Mutating a nanobody against fungal 5-hydroxyisourate hydrolase

Target sequence: MAPAPPARSPITCHVLDSTSGKPAPEMRIRLDRLNTTGFVLQAQGITDKDGRCSTLLPPSTRLEVGIFKITFFTNEWWKNKGVLSFYPFIEIPFEVQSPDDHYHIPCLLSPFSYTTYRGS

Starting nanobody sequence: EVQLVESGGGLVQPGGSLTLSCAASGFIFNILEQAWYRQAPGKKRELVAGIFADGRLLYMDSVKGRFTISRDNAKNSVYLQMNSLRAEDTAVYYCATFYVEDDDTSSVWGQGTLVTVSS

Modelled complex:
């Protein structure tokens, strides 16, 4: 028998804090999709103890083709640690071209820089 | 399984210099950042210096102008030149590499090398 389908959102993220080399837990995440009037809220979440948000959208969600944006509320996260950060938040726009694919957005984070790329 | 091995630590007097080396046992694909960290007794581990994939450098404020990070891709090695050492630089120094693995970000860490700065 085939294994059960994955129980995760079709859009996921992962935040690592490069200043400590550890995950960034309890960070607020926001997902938006672009329509003709601007970006519209699709989902919200919070990173878990491993710095991941795998429950942003229901796993059965079929994505629409289009432009999405994931927002990491990094400055409030840094403020809770007493750290000054250059960015008030980090927005990463990306395009869904294949609704059946999984889209993973990693963020390697410091107070003064971030690195992202498309995962899966 | 790639491993990182630090070397070059030791005892040095204040104002002295040391060069730390971090050698990888093999090639690491898709490197995002290579960095040196340190952990002093009773303190948490902190970033000292980093090199991003595009060559940008990052230094903590207390080491700027005294420490220099560099890398030699042909030798799979990262270096930390430490000049004008102070007692507060005493710590175990670790190197780390952050890279893409299985379409996510992974890291590998060395076991550390001790630097002691004392008169």
């Amino acid at each position: 028998m085939a294994p059960a389908p994955p129980a995760r959102s079709p859009i996921t993220c992962h935040v690592l804090d490069s200043t400590s080399g550890k995950p960034a837990p309890e960070m607020r995440i926001r997902l938006d999709r672009l329509n003709t009037t601007g970006f519209v809220l699709q989902a919200q979440g919070i990173t878990d103890k491993d710095g991941r948000c795998s429950t942003l959208l229901p796993p059965s969600t079929r994505l629409e083709v289009g432009i999405f944006k994931i927002t990491f509320f990094t400055n409030e996260w840094w403020k809770n640690k007493g750290v000054l950060s250059f960015y008030p938040f980090i927005e990463i726009p990306f395009e869904v071209q294949s609704p059946d694919d999984h889209y993973h957005i990693p963020c390697l984070l410091s107070p003064f820089s971030y690195t992202t790329y498309r995962g899966s | 399984e790639v491993q990182l091995v630090e070397s070059g630590g030791g005892l040095v007097q204040p104002g002295g210099s040391l060069t730390l080396s971090c050698a990888a046992s093999g090639f690491i694909f898709n490197i995002l950042e290579q960095a040196w960290y340190r952990q002093a007794p009773g303190k948490k581990r902190e970033l000292v210096a980093g090199i991003f994939a595009d060559g940008r450098l990052l230094y903590m404020d207390s080491v700027k102008g005294r420490f220099t990070i560099s890398r030699d891709n042909a030798k799979n090695s990262v270096y930390l030149q430490m000049n004008s050492l102070r007692a507060e630089d005493t710590a175990v120094y670790y190197c780390a590499t952050f890279y893409v693995e299985d379409d996510d970000t992974s890291s590998v860490w060395g076991q550390g090398t001790l630097v002691t700065v004392s008169s």

The site on this 5-hydroxyisourate hydrolase combines nonpolar strand residues, including Leu16 and Leu108, with a polar cluster of His14, Arg52 and His104 and loops around Ser18 and Tyr117. The nanobody's framework holds the target's Ser18 to Gly21 stretch, while its third binding loop, CDR3, meets the strands and Tyr117. Numbering is sequential along each chain rather than by an antibody scheme.

All structures and outcomes here are computed, and none is measured. Each round mutates the current lead, the best design so far, and is compared with it.

Round 1 introduces E33M, F52Y and T105I, which in this binder boost predicted binding. In CDR3, Thr105 lies against target Leu16 and hydrogen-bonds to Tyr117. Isoleucine gives up those bonds but covers target Leu16, Pro106, Cys107 and Leu108, plausibly a better match for a greasy surface. Binder Tyr52 gains a hydrogen bond to target Ser110, while Met33, like the glutamate before it, only grazes the target. The mutations share the credit and all go forward.

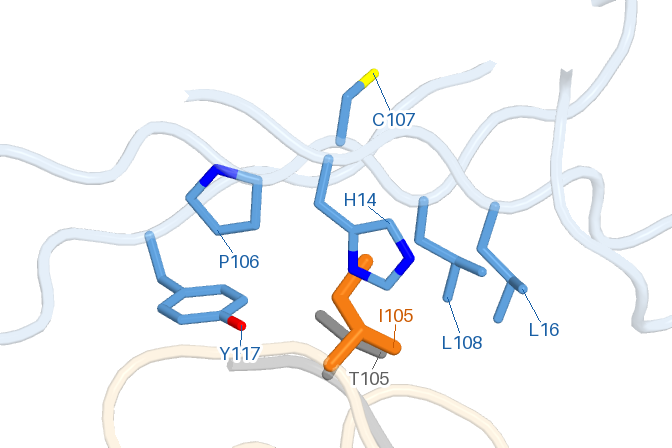
T105I beside target Leu16, Pro106, Cys107 and Leu108, with the old side chain gray, the new one orange and target residues blue. Only one of the repeated predictions is pictured each time, with dashes for its possible hydrogen bonds; some don't hold up in repeat predictions, and the text doesn't count them.

Round 2 tries L58R, which pushes predicted binding upward. Leucine at this CDR2 position only brushes target Ser110, whereas arginine hydrogen-bonds to target Ser18. A long, polar side chain probably suits these serines better. Arg58 joins the current lead.

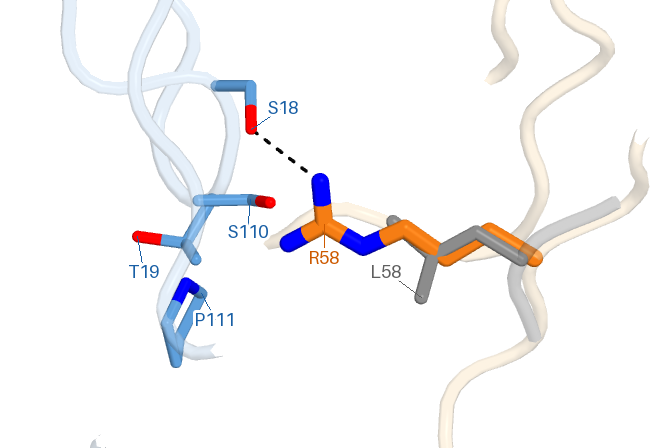
L58R near target Ser18, Thr19, Ser110 and Pro111.

Should the binder carry round 3's M33S and I105V, its affinity is expected to fall sharply. Both side chains shrink, and valine may cover less of the target's Leu16 patch than isoleucine does. No reliable complex emerges to check this, and both mutations are dropped.

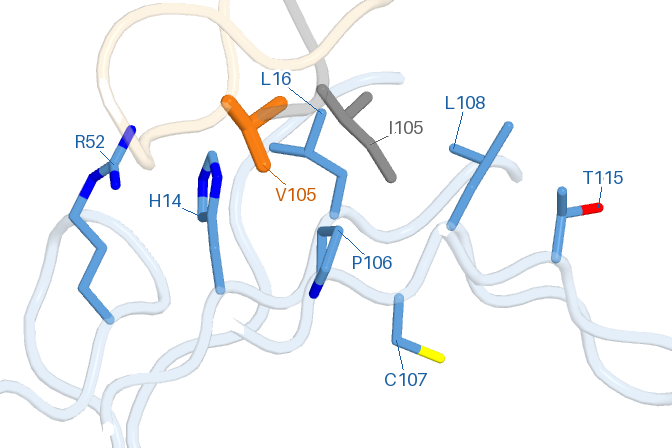
I105V laid onto the earlier design's pose, near target Leu16, Pro106, Cys107 and Leu108.

Round 4 brings D103H and D104E, which in this binder greatly reduce predicted binding. In the current lead, Asp103 rests on target Gly119, while Asp104 hydrogen-bonds to target His14 and His104 and forms a salt bridge with Arg52. The variant cannot be placed with confidence, so its contacts are unknown. Both aspartates stay.

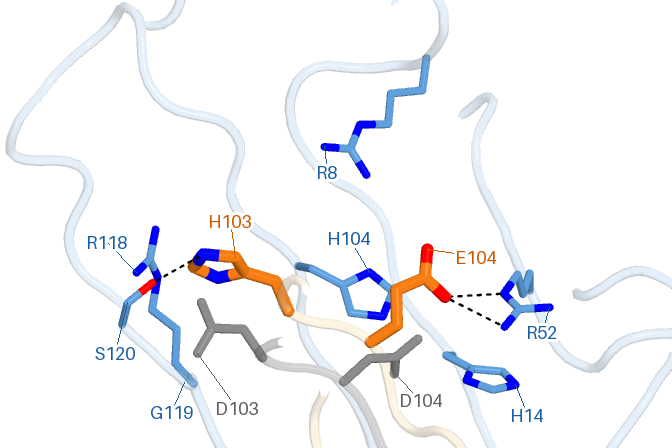
D103H and D104E with target His14, Arg52, His104 and Gly119.

In round 5, Y52R, R58N and D103I push modelled binding steeply downward. Binder Asn58 loses arginine's bond to target Ser18, and position 103 trades contact with target Gly119 for His104. The binder's new Arg52 touches the target only lightly, as tyrosine does. The lost bond may contribute, but the causes cannot be separated, and nothing is kept.

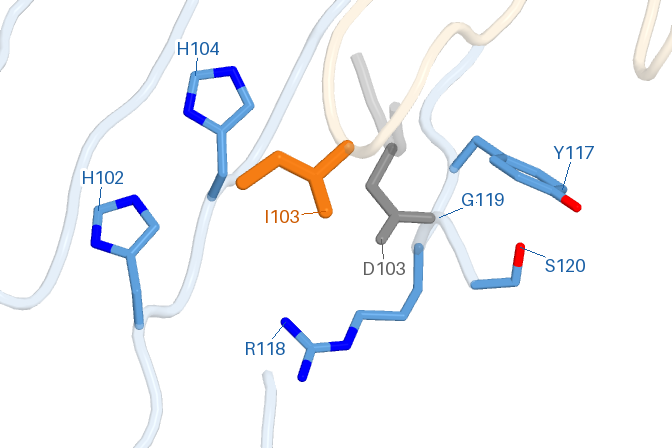
D103I near target His104, Tyr117 and Gly119.

Should the binder carry D104E alone, as in round 6, its predicted affinity will drop heavily. Glutamate keeps the charge and adds just one methylene group, yet no dependable binding arrangement results. The target's His14, Arg52 and His104 seem to favor aspartate's particular reach, so Asp104 remains.

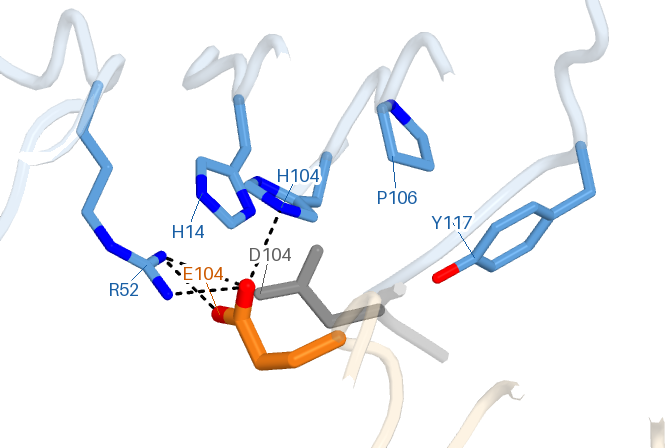
D104E among target His14, Arg52 and His104.

Round 7 pairs L32F with I105F, and in this binder they strongly reduce computed binding. Leu32 in CDR1 skims target Leu108, beside the patch that binder Ile105 covers. Rigid rings may fit poorly here, though the variant's placement is too uncertain to show it. Neither is retained.

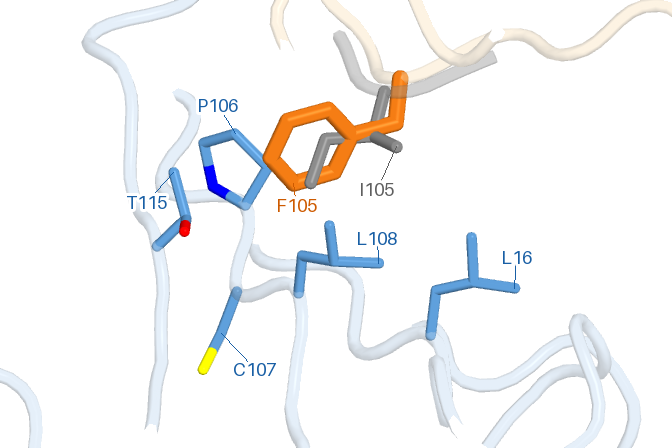
I105F with target Leu16, Pro106, Cys107 and Leu108.

Round 8's M33I, F98M and V100H push predicted binding far downward. Binder Phe98 lies across target Leu16, Gly21 and Leu108, and Val100 leans on target Tyr117. Losing the flat ring and adding a polar histidine could weaken this packing, but without a trustworthy complex, the branched Ile33 cannot be excluded as a cause. The current lead stands.

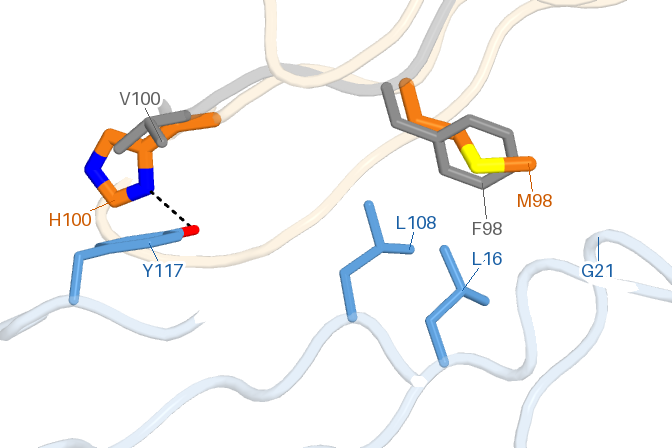
F98M and V100H with target Leu16, Gly21, Leu108 and Tyr117.

Should the binder carry round 9's F29S and R58E, its affinity is predicted to rise. Position 29 in CDR1 has no lasting target contact before or after. Glu58 gives up the bond to target Ser18 and merely brushes Ser110 and Pro111. The contacts do not explain the gain, though they suggest that arginine's bond is dispensable. Both mutations enter the current lead.

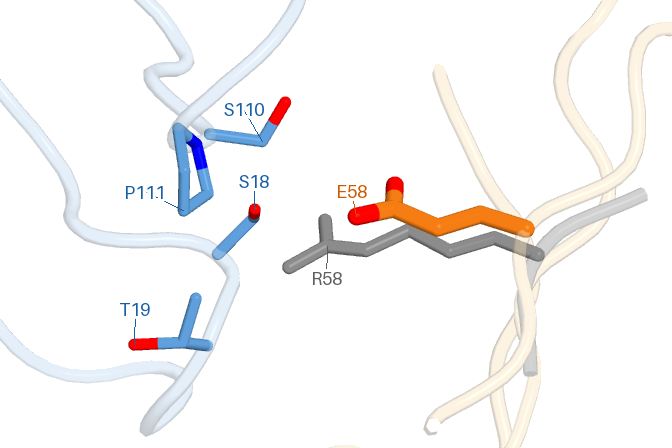
R58E near target Ser18, Thr19, Ser110 and Pro111.

Round 10 makes the reversions M33E, Y52F and I105T, which in this binder greatly reduce predicted binding. Thr105 regains its hydrogen bonds to target Tyr117 but leaves Pro106, Cys107 and Leu108, and binder Phe98 loses target Leu16. Binder positions 33 and 52 stay in light contact. The recovered bonds apparently cannot offset what the set gives up, and it is discarded.

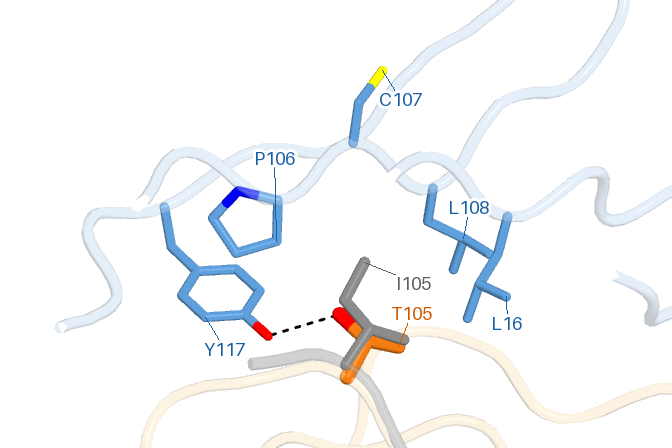
I105T beside target Leu16, Pro106, Leu108 and Tyr117.

In round 11, Y52L, E58L and V100I drive computed binding a long way down. Ile100 rests on target Tyr117 as valine does, but both new leucines lose their predecessors' light contacts around target Ser110. That edge may prefer polar partners, although no mutation is isolated here. None carries over.

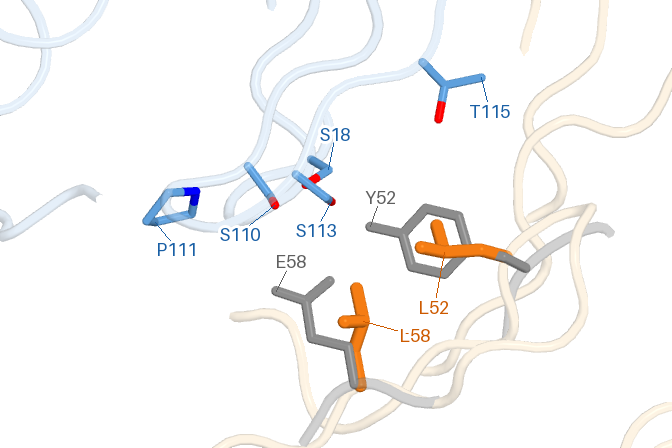
Y52L and E58L near target Ser18, Ser110, Pro111 and Ser113.

Should the binder carry only Y52S, as in round 12, its modelled affinity will fall. Tyr52 grazes target Ser18, Ser110, Ser113 and Thr115, whereas serine makes no consistent contact. Both have a hydroxyl, so the ring's bulk or reach probably matters. Tyr52 stays.

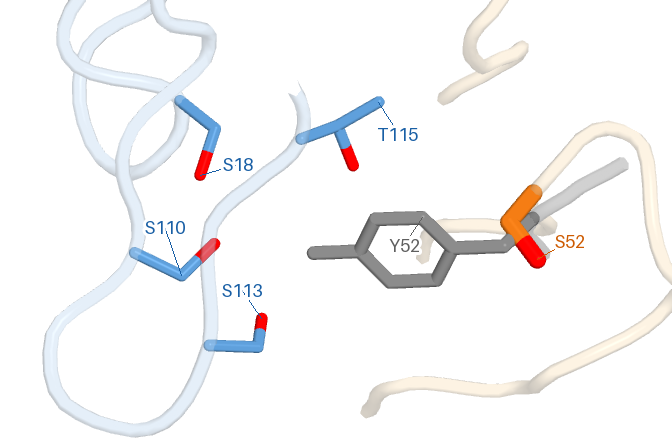
Y52S with target Ser18, Ser110, Ser113 and Thr115.

Round 13 combines Y52F, E58L and I105T, which in this binder sharply reduce predicted binding. Phe52 and Leu58 remain at the fringe but have no polar tips to offer the target's serines. Thr105 again exchanges broad nonpolar contact for bonds to target Tyr117. Either change could matter, and the current lead is unchanged.

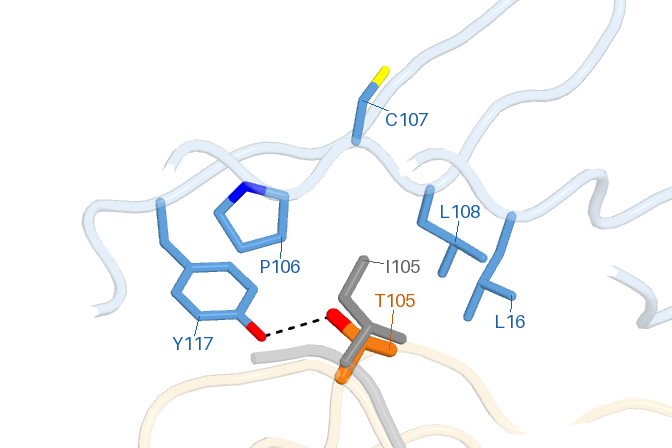
I105T with target Leu16, Cys107, Leu108 and Tyr117.

Round 14's N30I, L32W and I105W push expected binding steeply downward. Ile30 loses a faint contact with target Tyr117, while Trp32 spreads over target Pro106, Leu108 and Tyr117 and hydrogen-bonds to the last. Trp105 keeps target Leu16 but leaves Pro106 through Leu108 for Pro23 and a bond to His14. Binder Phe98 also loses target Leu108, suggesting that the big rings make new contacts at the expense of useful ones. All are set aside.

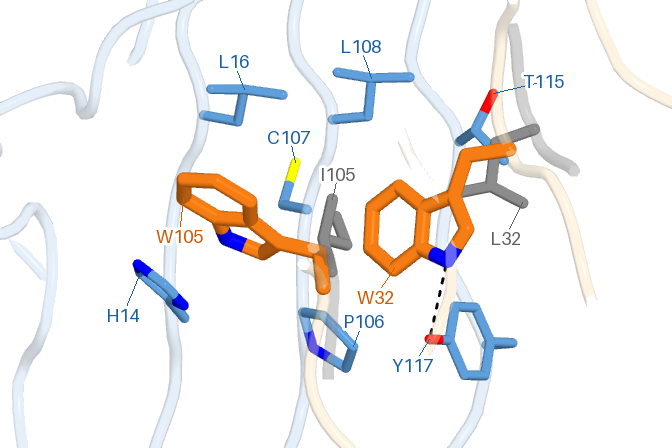
I105W and L32W among target His14, Leu16, Pro106, Leu108 and Tyr117.

Round 15 applies M33E and Y52F, which in this binder greatly reduce modelled binding. Ile105 is still present, so this pair matters in its own right. Glu33 grazes target Ser18 and Leu108 as methionine does, but a charge beside leucine may be costly. Phe52, lacking the hydroxyl, loses tyrosine's light contacts. Met33 and Tyr52 are retained.

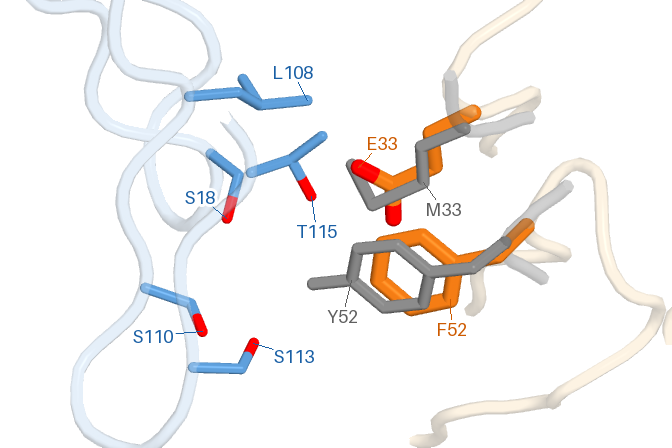
Y52F and M33E near target Ser18, Leu108, Ser110 and Ser113.

Should the binder carry round 16's R56T, D104E and I105T, its predicted affinity will fall steeply. Thr56 in CDR2 loses arginine's hydrogen bond to target Ser113, and Thr105 uncovers much of the nonpolar patch. Glu104 keeps the histidine bonds and salt bridge, though it no longer packs against target His14. Glutamate can therefore reach these partners, and its cost in round 6 is probably subtler than a simple failure to fit. These mutations are not adopted.

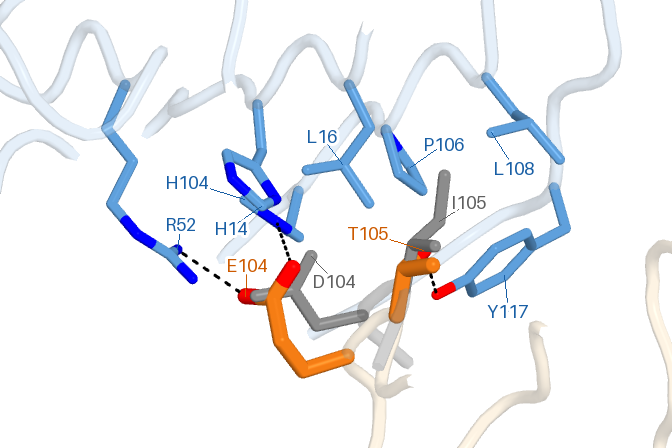
D104E and I105T with target His14, Leu16, Arg52, His104 and Tyr117.

The best design overall comes from round 9. It differs from the start by F29S, E33M, F52Y, L58E and T105I, and is predicted to bind far better, with a confidently modelled interface.

Final nanobody sequence: EVQLVESGGGLVQPGGSLTLSCAASGFISNILMQAWYRQAPGKKRELVAGIYADGRLEYMDSVKGRFTISRDNAKNSVYLQMNSLRAEDTAVYYCATFYVEDDDISSVWGQGTLVTVSS

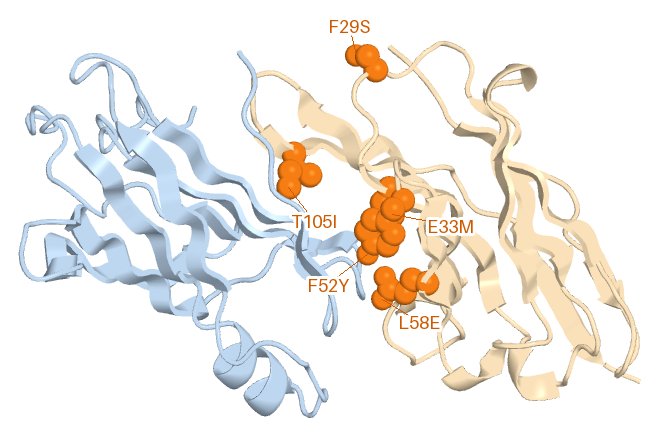
The whole final complex, with the target pale blue, the binder pale orange and the side chains that differ from the start as orange spheres.

For this target, the predictions favor a CDR3 that pairs a short acid with well-fitted nonpolar side chains. Binder Asp104 engages target His14, Arg52 and His104, while binder Phe98 and Ile105 cover the target's Leu16 and Leu108 patch, flanked by binder Leu32 and Val100. The case for these nonpolar residues rests on contacts and combined mutations, since none is changed alone. Framework Tyr37, Arg45, Leu47 and Trp109 hold the target's Ser18 to Gly21 stretch, with alternatives untested.

At the edge, the favored binder has Met33, Tyr52, Arg56 bonded to target Ser113, and a polar residue at 58, where either charge appears workable. The predictions argue most directly against lengthening Asp104 or shrinking Tyr52 to serine. They also disfavor combinations that put aromatic rings at 32 and 105, shorten Ile105, or restore Glu33 with Phe52, even when new hydrogen bonds appear.